Engineer: The target is a DUF2604 domain-containing protein from Brevundimonas: MSPQKPDDPSKGPKDKPPNKITITVIYNGAPMPLEVSVNQALQAVLQDALQLFGIGAGPLLFNEAGQELALNQSVKDAGLVEGSRVLLRPRAVAGGVPCG

The starting binder is a nanobody, numbered sequentially along its chain: DVQLVESGGGLVQPGGSLRLSCAASESISSYRIRAWYRQGPGEQRELVAVITKKWLDGYADSVKGRFTISRDNAKNMVYLLMSNLRPEDTAVYYCNRYSNGPWGQGTQVTVSS

Folding the sequences together gives this model.
Amino acid sequence: MSPQKPDDPSKGPKDKPPNKITITVIYNGAPMPLEVSVNQALQAVLQDALQLFGIGAGPLLFNEAGQELALNQSVKDAGLVEGSRVLLRPRAVAGGVPCG
Amino acid sequence: DVQLVESGGGLVQPGGSLRLSCAASESISSYRIRAWYRQGPGEQRELVAVITKKWLDGYADSVKGRFTISRDNAKNMVYLLMSNLRPEDTAVYYCNRYSNGPWGQGTQVTVSS
């Protein structure tokens, strides 16, 4: 099917369904698609990713450049778009947690 | 409120195949059923496969190359085709959006040597 510019008036900006995109979350080298809302805070995206993989707290979100993504911004504010890739991996243990 | 019914499980020999089905009480295209999970005896429920509305799919490493998730919106169904089954695939299989409930009753798959 050729990519069509949808000229349907009901498909205009005011009638657009929820602002959801699909990103790729990579955990231990395993890419998995995750559907998120563009207005969703990255803290909630992290929770969704943990729930998707069925893993506990600890991992954080990183972009492909290896930079940690601030969790108090939205998907849109983080610049994530359809097809964006994020890494779900534990916080580095440099600086350690020797106790408390 | 969506009701989920898993089916297609059974007893199969190692190396065998099964196709699991998941029916929802509402249209699949409007409901976000996108994943299969399984729970073996004494284990936590784990993600097996996921598919999005873009038909992008993902698989746990343990099932890659053996399992295929698919969706048929006209029939309001999500499927999991399992091939080359192994005893460690023995589990109750569930479909859901992600790992958050509500859960259906699941369908038992038993791979016995």
């Amino acid at each position: 099917m050729s990519p069509q510019k949808p000229d349907d008036p009901s498909k205009g900006p005011k009638d657009k369904p929820p602002n959801k995109i699909t990103i790729t979350v990579i955990y231990n080298g395993a890419p998995m698609p995750l559907e998120v809302s563009v207005n969703q805070a990255l803290q909630a995206v992290l929770q969704d990713a943990l729930q998707l993989f069925g893993i506990g707290a600890g991992p954080l979100l990183f972009n492909e450049a290896g930079q940690e993504l601030a969790l108090n911004q939205s998907v849109k504010d983080a610049g994530l778009v359809e097809g964006s890739r994020v890494l779900l991996r534990p916080r580095a243990v440099a600086g350690g947690v020797p106790c408390g | 409120d969506v009701q989920l019914v898993e089916s297609g499980g059974g007893l199969v020999q190692p190396g065998g195949s099964l196709r699991l089905s998941c029916a929802a009480s509402e249209s699949i295209s409007s409901y976000r059923i996108r994943a299969w999970y399984r729970q073996g005896p004494g284990e936590q429920r784990e993600l097996v496969a996921v598919i999005t509305k873009k038909w992008l799919d993902g698989y746990a490493d343990s099932v890659k190359g053996r399992f295929t998730i698919s969706r048929d919106n006209a029939k309001n169904m999500v499927y999991l085709l399992m091939s080359n089954l192994r005893p460690e695939d023995t589990a109750v299989y569930y479909c859901n959006r992600y790992s958050n409930g509500p859960w259906g009753q699941g369908t038992q798959v038993t791979v016995s040597s």

Analyst: Every structure and binding outcome here is a prediction from a modeled interface, with nothing measured.

Engineer: What comes of mutating the binder's valine 50 to isoleucine, leucine 56 to valine and glycine 58 to aspartate?

Analyst: The design underperforms in silico. Neither it nor the starting nanobody has a reliable placement on the target, so contacts cannot explain these CDR2 mutations. The start remains the template, the best design so far.

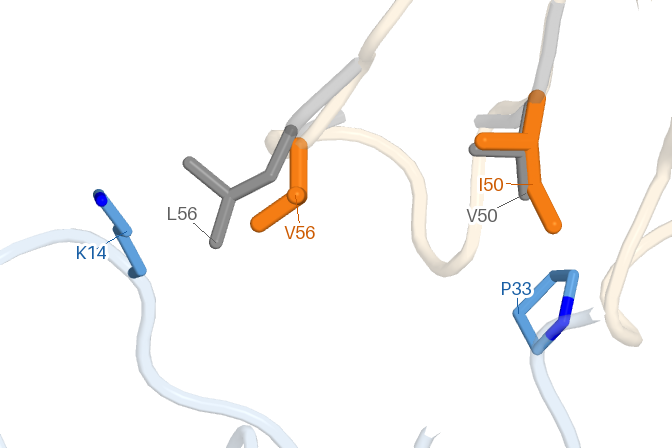
Valine 50 to isoleucine and leucine 56 to valine near target Lys14 and Pro33, with old side chains gray, new ones orange and target residues blue. Only one of the repeated predictions is pictured each time, with dashes for its possible hydrogen bonds; the text follows the consensus of the predictions, so the two can differ.

Engineer: And tyrosine 59 to histidine, tyrosine 98 to aspartate and serine 99 to aspartate?

Analyst: Computed binding goes down. CDR2 gets a smaller ring and CDR3 two negative charges, but the binder's placement stays uncertain.

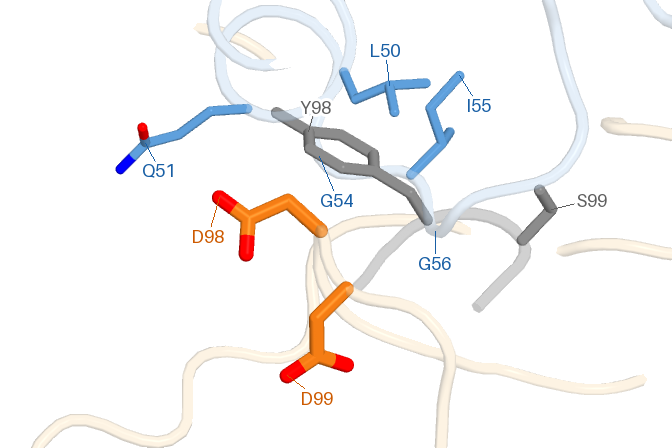
Tyrosine 98 and serine 99 to aspartate, near target Gln51 and Gly54.

Engineer: What about glycine 58 to phenylalanine, tyrosine 59 to isoleucine and tyrosine 98 to phenylalanine?

Analyst: That is a poorer predicted binder. Making CDR2 and CDR3 more hydrophobic at these positions yields no dependable interface.

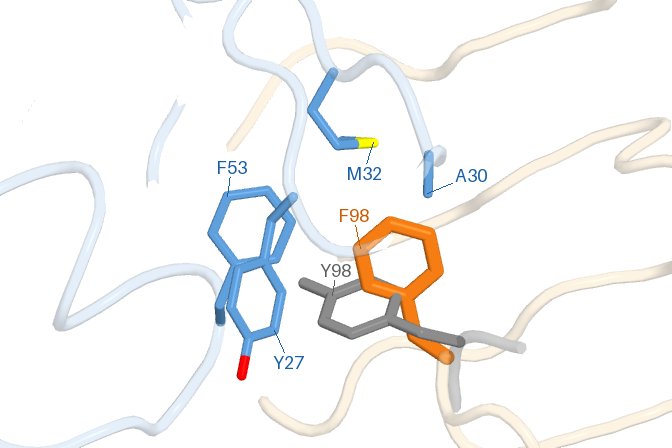
Tyrosine 98 to phenylalanine, near target Tyr27, Met32 and Phe53.

Engineer: Lysine 54 to arginine, leucine 56 to isoleucine and asparagine 100 to valine?

Analyst: Together they are expected to hurt. The CDR2 swaps are conservative and CDR3 loses an amide, but there are no trustworthy contacts to interpret.

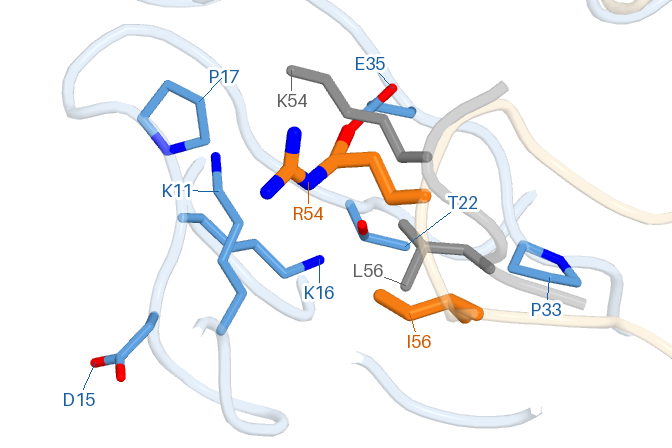
Lysine 54 to arginine and leucine 56 to isoleucine, near target Thr22, Pro33 and Glu35.

Engineer: How do arginine 34 to tyrosine, leucine 56 to phenylalanine and glycine 58 to aspartate fare?

Analyst: The design underperforms the start in silico. With added rings in CDR1 and CDR2 and a lower net charge, it still finds no clear site.

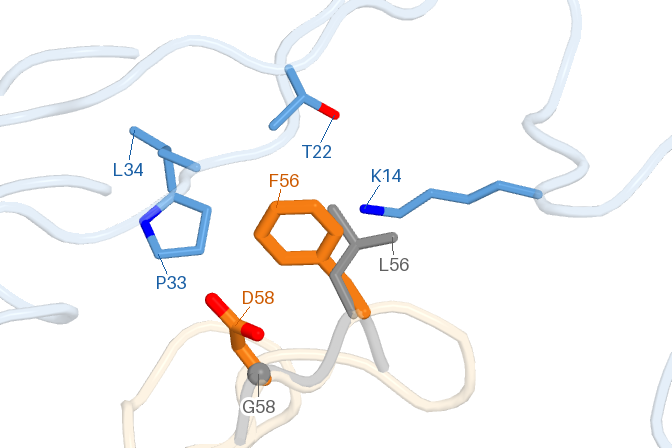
Leucine 56 to phenylalanine and glycine 58 to aspartate, near target Thr22, Pro33 and Leu34.

Engineer: What about arginine 32 to lysine, threonine 52 to leucine and aspartate 57 to threonine?

Analyst: Computed binding goes up sharply, and this becomes the template. The binder now has a well-defined placement, with Leu52 in CDR2 lying against target Pro33, Leu34 and Glu35. Thr57 only grazes target Pro33, and Lys32 in CDR1 has no consistent partner. Leucine's larger nonpolar surface plausibly suits that strand, though the three mutations share the credit.

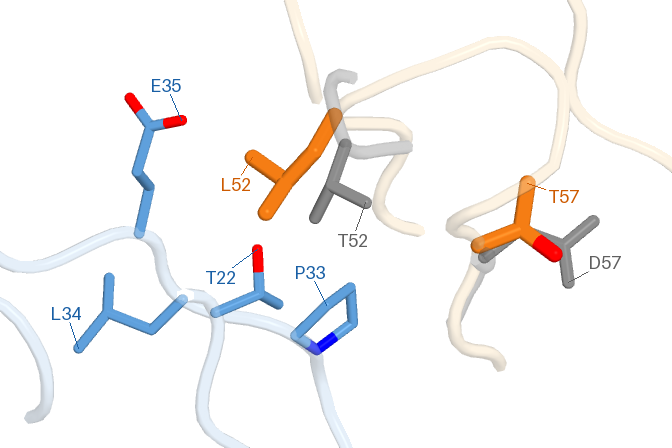
Threonine 52 to leucine and aspartate 57 to threonine, near target Pro33, Leu34 and Glu35.

Engineer: On that template, leucine 56 to alanine and asparagine 100 to serine?

Analyst: It is a far poorer predicted binder. Leu56 rests against target Thr22, whereas alanine just brushes Pro33. In CDR3, Asn100 contacts and hydrogen-bonds to target Gln51, which serine does not, and Ser99 also loses a hydrogen bond to the Gln51 backbone. Loosening both loops with nothing in return may explain the drop.

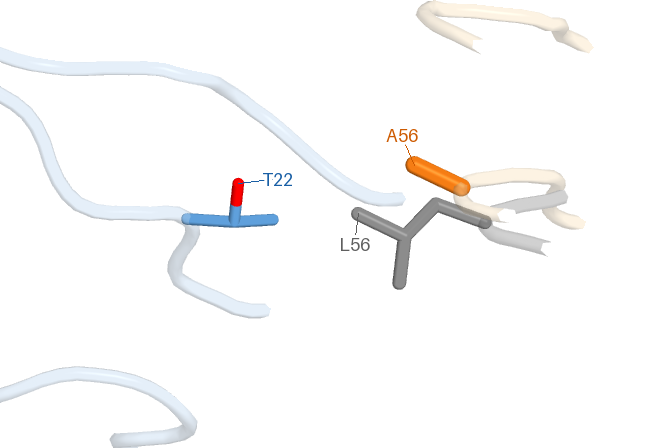
Leucine 56 to alanine, near target Thr22.

Engineer: Leucine 52 to threonine, tyrosine 98 to methionine and serine 99 to valine?

Analyst: Computed binding falls steeply. Thr52 keeps only target Pro33, and residue 98 trades target Gln51 and Leu52 for Asp48. Val99 touches target Gln51 and Gly54 but lacks both of serine's hydrogen bonds to the Gln51 backbone. Lost strand packing and lost hydrogen bonds could each contribute.

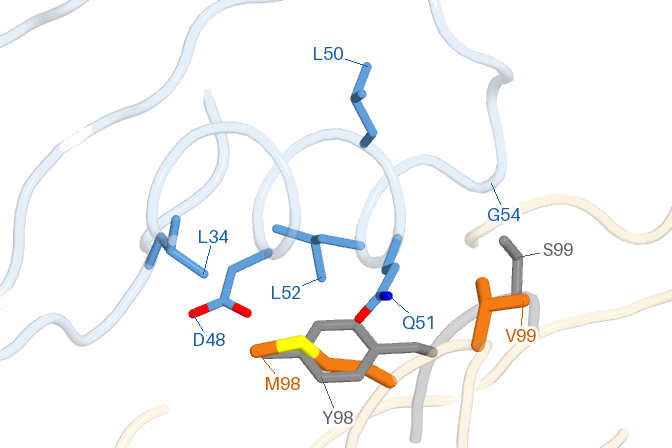
Tyrosine 98 to methionine and serine 99 to valine, near target Asp48, Gln51, Leu52 and Gly54.

Engineer: What happens with lysine 53 to serine and threonine 57 to methionine?

Analyst: The design underperforms badly in silico and no longer has a reliable placement. In the template, Lys53 only skims target Glu35, as Thr57 does Pro33. Removing a positive charge near the glutamate may matter, but such light contacts do not explain so large a loss.

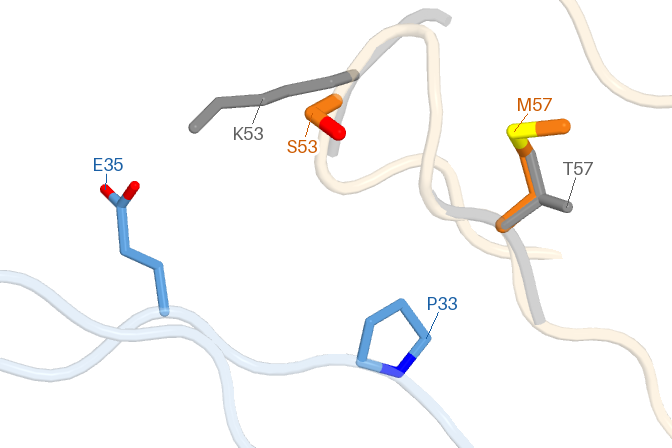
Lysine 53 to serine and threonine 57 to methionine, near target Pro33 and Glu35.

Engineer: And lysine 53 to arginine, lysine 54 to asparagine and leucine 56 to serine?

Analyst: This is a better predicted binder and the new template. Arg53 forms a salt bridge with target Glu35, despite lying near the positive Lys20. Asn54 hydrogen-bonds to target Thr22, where lysine has no lasting contact, and residue 56 shifts from Thr22 to Pro33. Elsewhere, binder Ile33 gains contact with target Leu52, while Asn100 loses its hold on Gln51. The new CDR2 polar contacts may outweigh that loss.

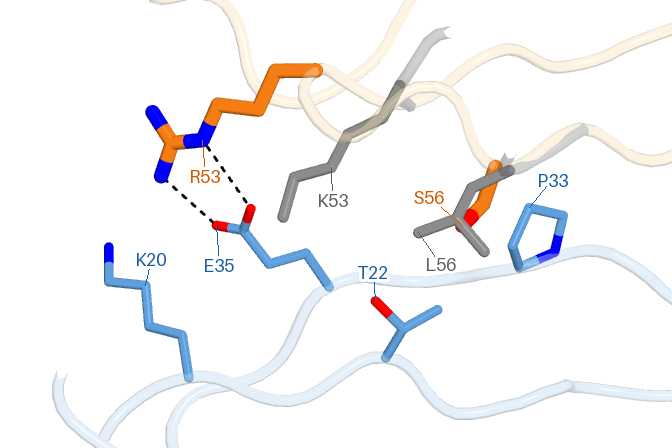
Lysine 53 to arginine and leucine 56 to serine, near target Lys20, Thr22, Pro33 and Glu35.

Engineer: Serine 56 to aspartate, glycine 58 to proline and tyrosine 98 to serine?

Analyst: Computed binding goes down, and the binder sits differently. Asp56 loses target Pro33. Gly58 lightly touches target Pro31 through Pro33, while proline meets target Leu52 instead. Residue 98 leaves target Gln51 and Leu52 to hydrogen-bond with the Gly54 backbone. A new charge or a stiffer backbone may unsettle CDR2, but neither is tested alone.

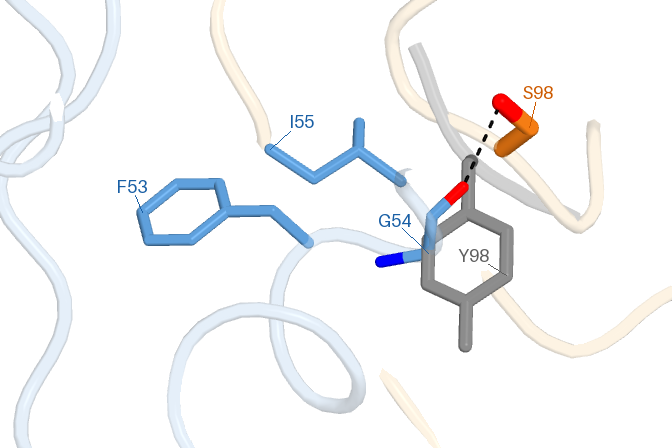
Tyrosine 98 to serine, near target Phe53, Gly54 and Ile55.

Engineer: What about isoleucine 33 to tyrosine with tyrosine 98 to serine?

Analyst: That design outperforms the template in silico and replaces it. Tyr33 keeps isoleucine's contact with target Leu52, while Ser98 gives up tyrosine's packing and merely grazes Gln51. Binder Lys32 now makes a salt bridge with target Asp48 and a hydrogen bond to the Glu35 backbone. Moving bulk from CDR3 to CDR1 may let that lysine settle in, so the benefit could be indirect.

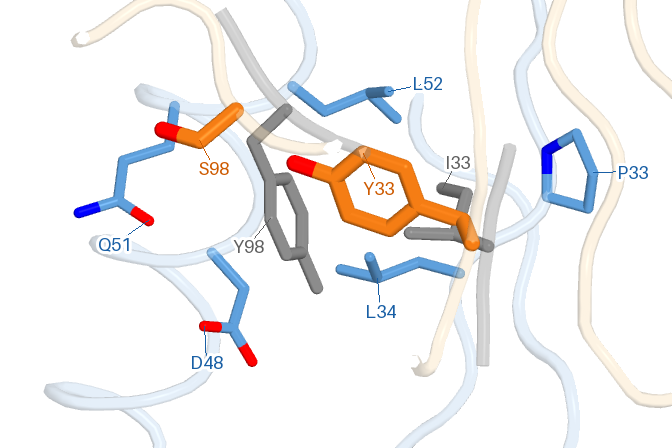
Isoleucine 33 to tyrosine and tyrosine 98 to serine, near target Asp48, Gln51 and Leu52.

Engineer: Leucine 52 to glycine and glycine 58 to proline?

Analyst: The pair is expected to hurt greatly, and the placement becomes uncertain. Glycine removes the side chain covering target Pro33 and Leu34, and proline restricts the backbone beside the same strand. Either could be responsible.

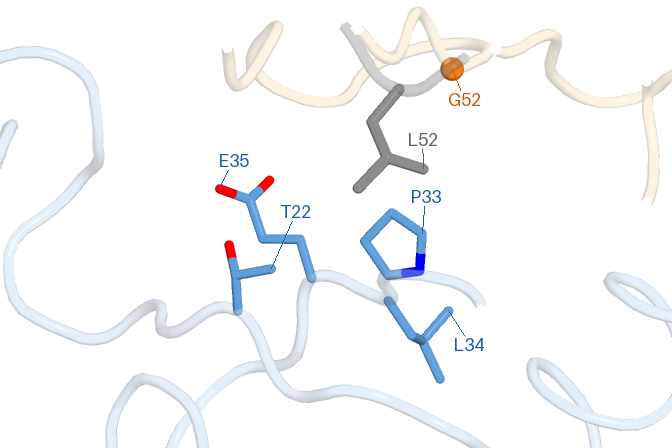
Leucine 52 to glycine, near target Pro33, Leu34 and Glu35.

Engineer: How about serine 56 to alanine, serine 98 to asparagine and asparagine 100 to serine?

Analyst: Computed binding is essentially unchanged, so the template stays. Ala56 lies on target Pro33 as serine does, residue 98 still skims Gln51, and residue 100 loses only a faint touch there. Ala56 and Ser100 also appear in an earlier steep loss, but here they probably cost little because the residues they replace hold neither Thr22 nor a hydrogen bond to Gln51.

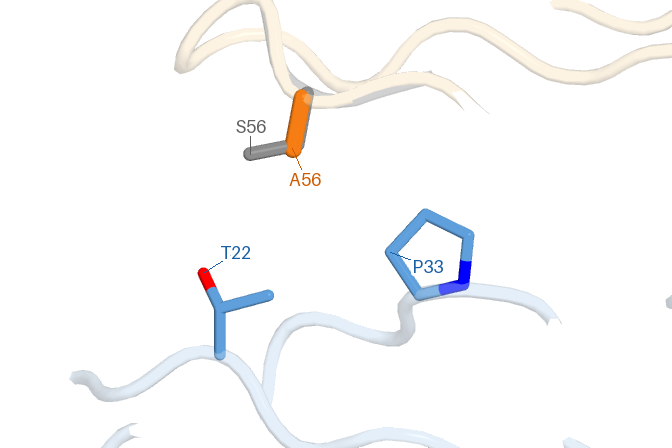
Serine 56 to alanine, near target Thr22 and Pro33.

Engineer: Tyrosine 33 to isoleucine, leucine 52 to isoleucine and tyrosine 59 to tryptophan?

Analyst: The result is a far poorer predicted binder, without a dependable placement. Earlier templates dock with Ile33, so suspicion falls more on the other two. Isoleucine branches nearer the backbone than leucine and may fit target Pro33 and Leu34 poorly, while tryptophan may crowd Pro31 and Met32, which Tyr59 just reaches.

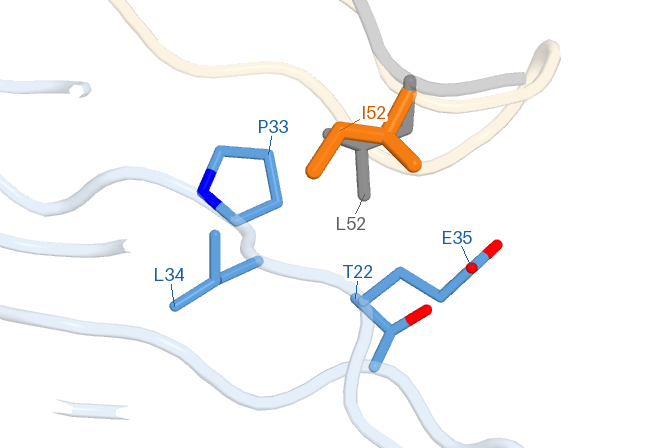
Leucine 52 to isoleucine, near target Pro33, Leu34 and Glu35.

Engineer: And serine 29 to threonine, tyrosine 31 to phenylalanine and glycine 101 to alanine?

Analyst: The design is about level with the template in silico and is not kept. These CDR1 and CDR3 positions make no persistent target contact before or after.

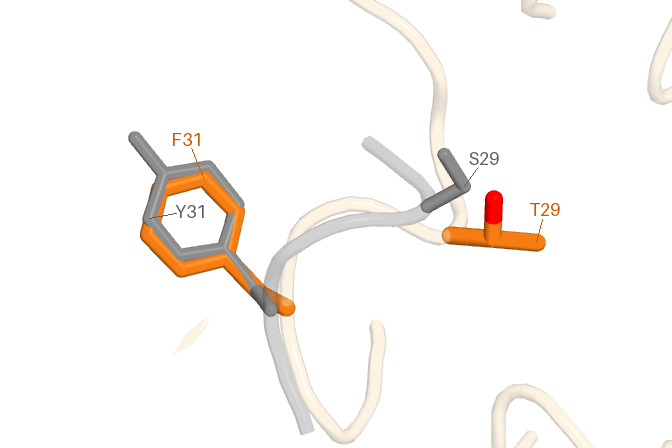
Serine 29 to threonine and tyrosine 31 to phenylalanine, with no target residue close enough to draw.

Engineer: Which design is best overall?

Analyst: The current template, a far better predicted binder than the start. It carries Lys32, Tyr33, Leu52, Arg53, Asn54, Ser56, Thr57 and Ser98: DVQLVESGGGLVQPGGSLRLSCAASESISSYKYRAWYRQGPGEQRELVAVILRNWSTGYADSVKGRFTISRDNAKNMVYLLMSNLRPEDTAVYYCNRSSNGPWGQGTQVTVSS

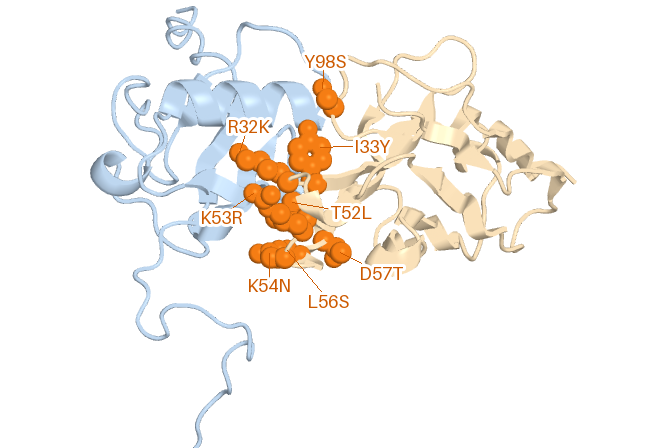
The whole final complex, with the target pale blue, the binder pale orange and side chains that differ from the start as orange spheres.

Engineer: What does this target want from a binder?

Analyst: The predictions favor a hydrophobic center with polar contacts around it, though each residue's role is inferred from grouped mutations. Binder Leu52 covers target Pro33 and Leu34. Binder Val50 and framework Leu47 meet target Met32 and Leu52, and Tyr33 also rests on that target leucine.

Around this center, they favor positive side chains at binder positions 32 and 53, paired with target Asp48 and Glu35. They also favor hydrogen-bonding groups: Asn54 for target Thr22, Ser99 for the Gln51 backbone and framework Tyr37 for the backbone of target Leu52. In that setting, a small serine or alanine serves at binder position 56, and positions 29, 31, 98, 100 and 101 tolerate modest swaps.

The predictions disfavor designs that replace binder Leu52, even with isoleucine, remove the charge at 53, put proline at 58 or give up Ser99's hydrogen bonds.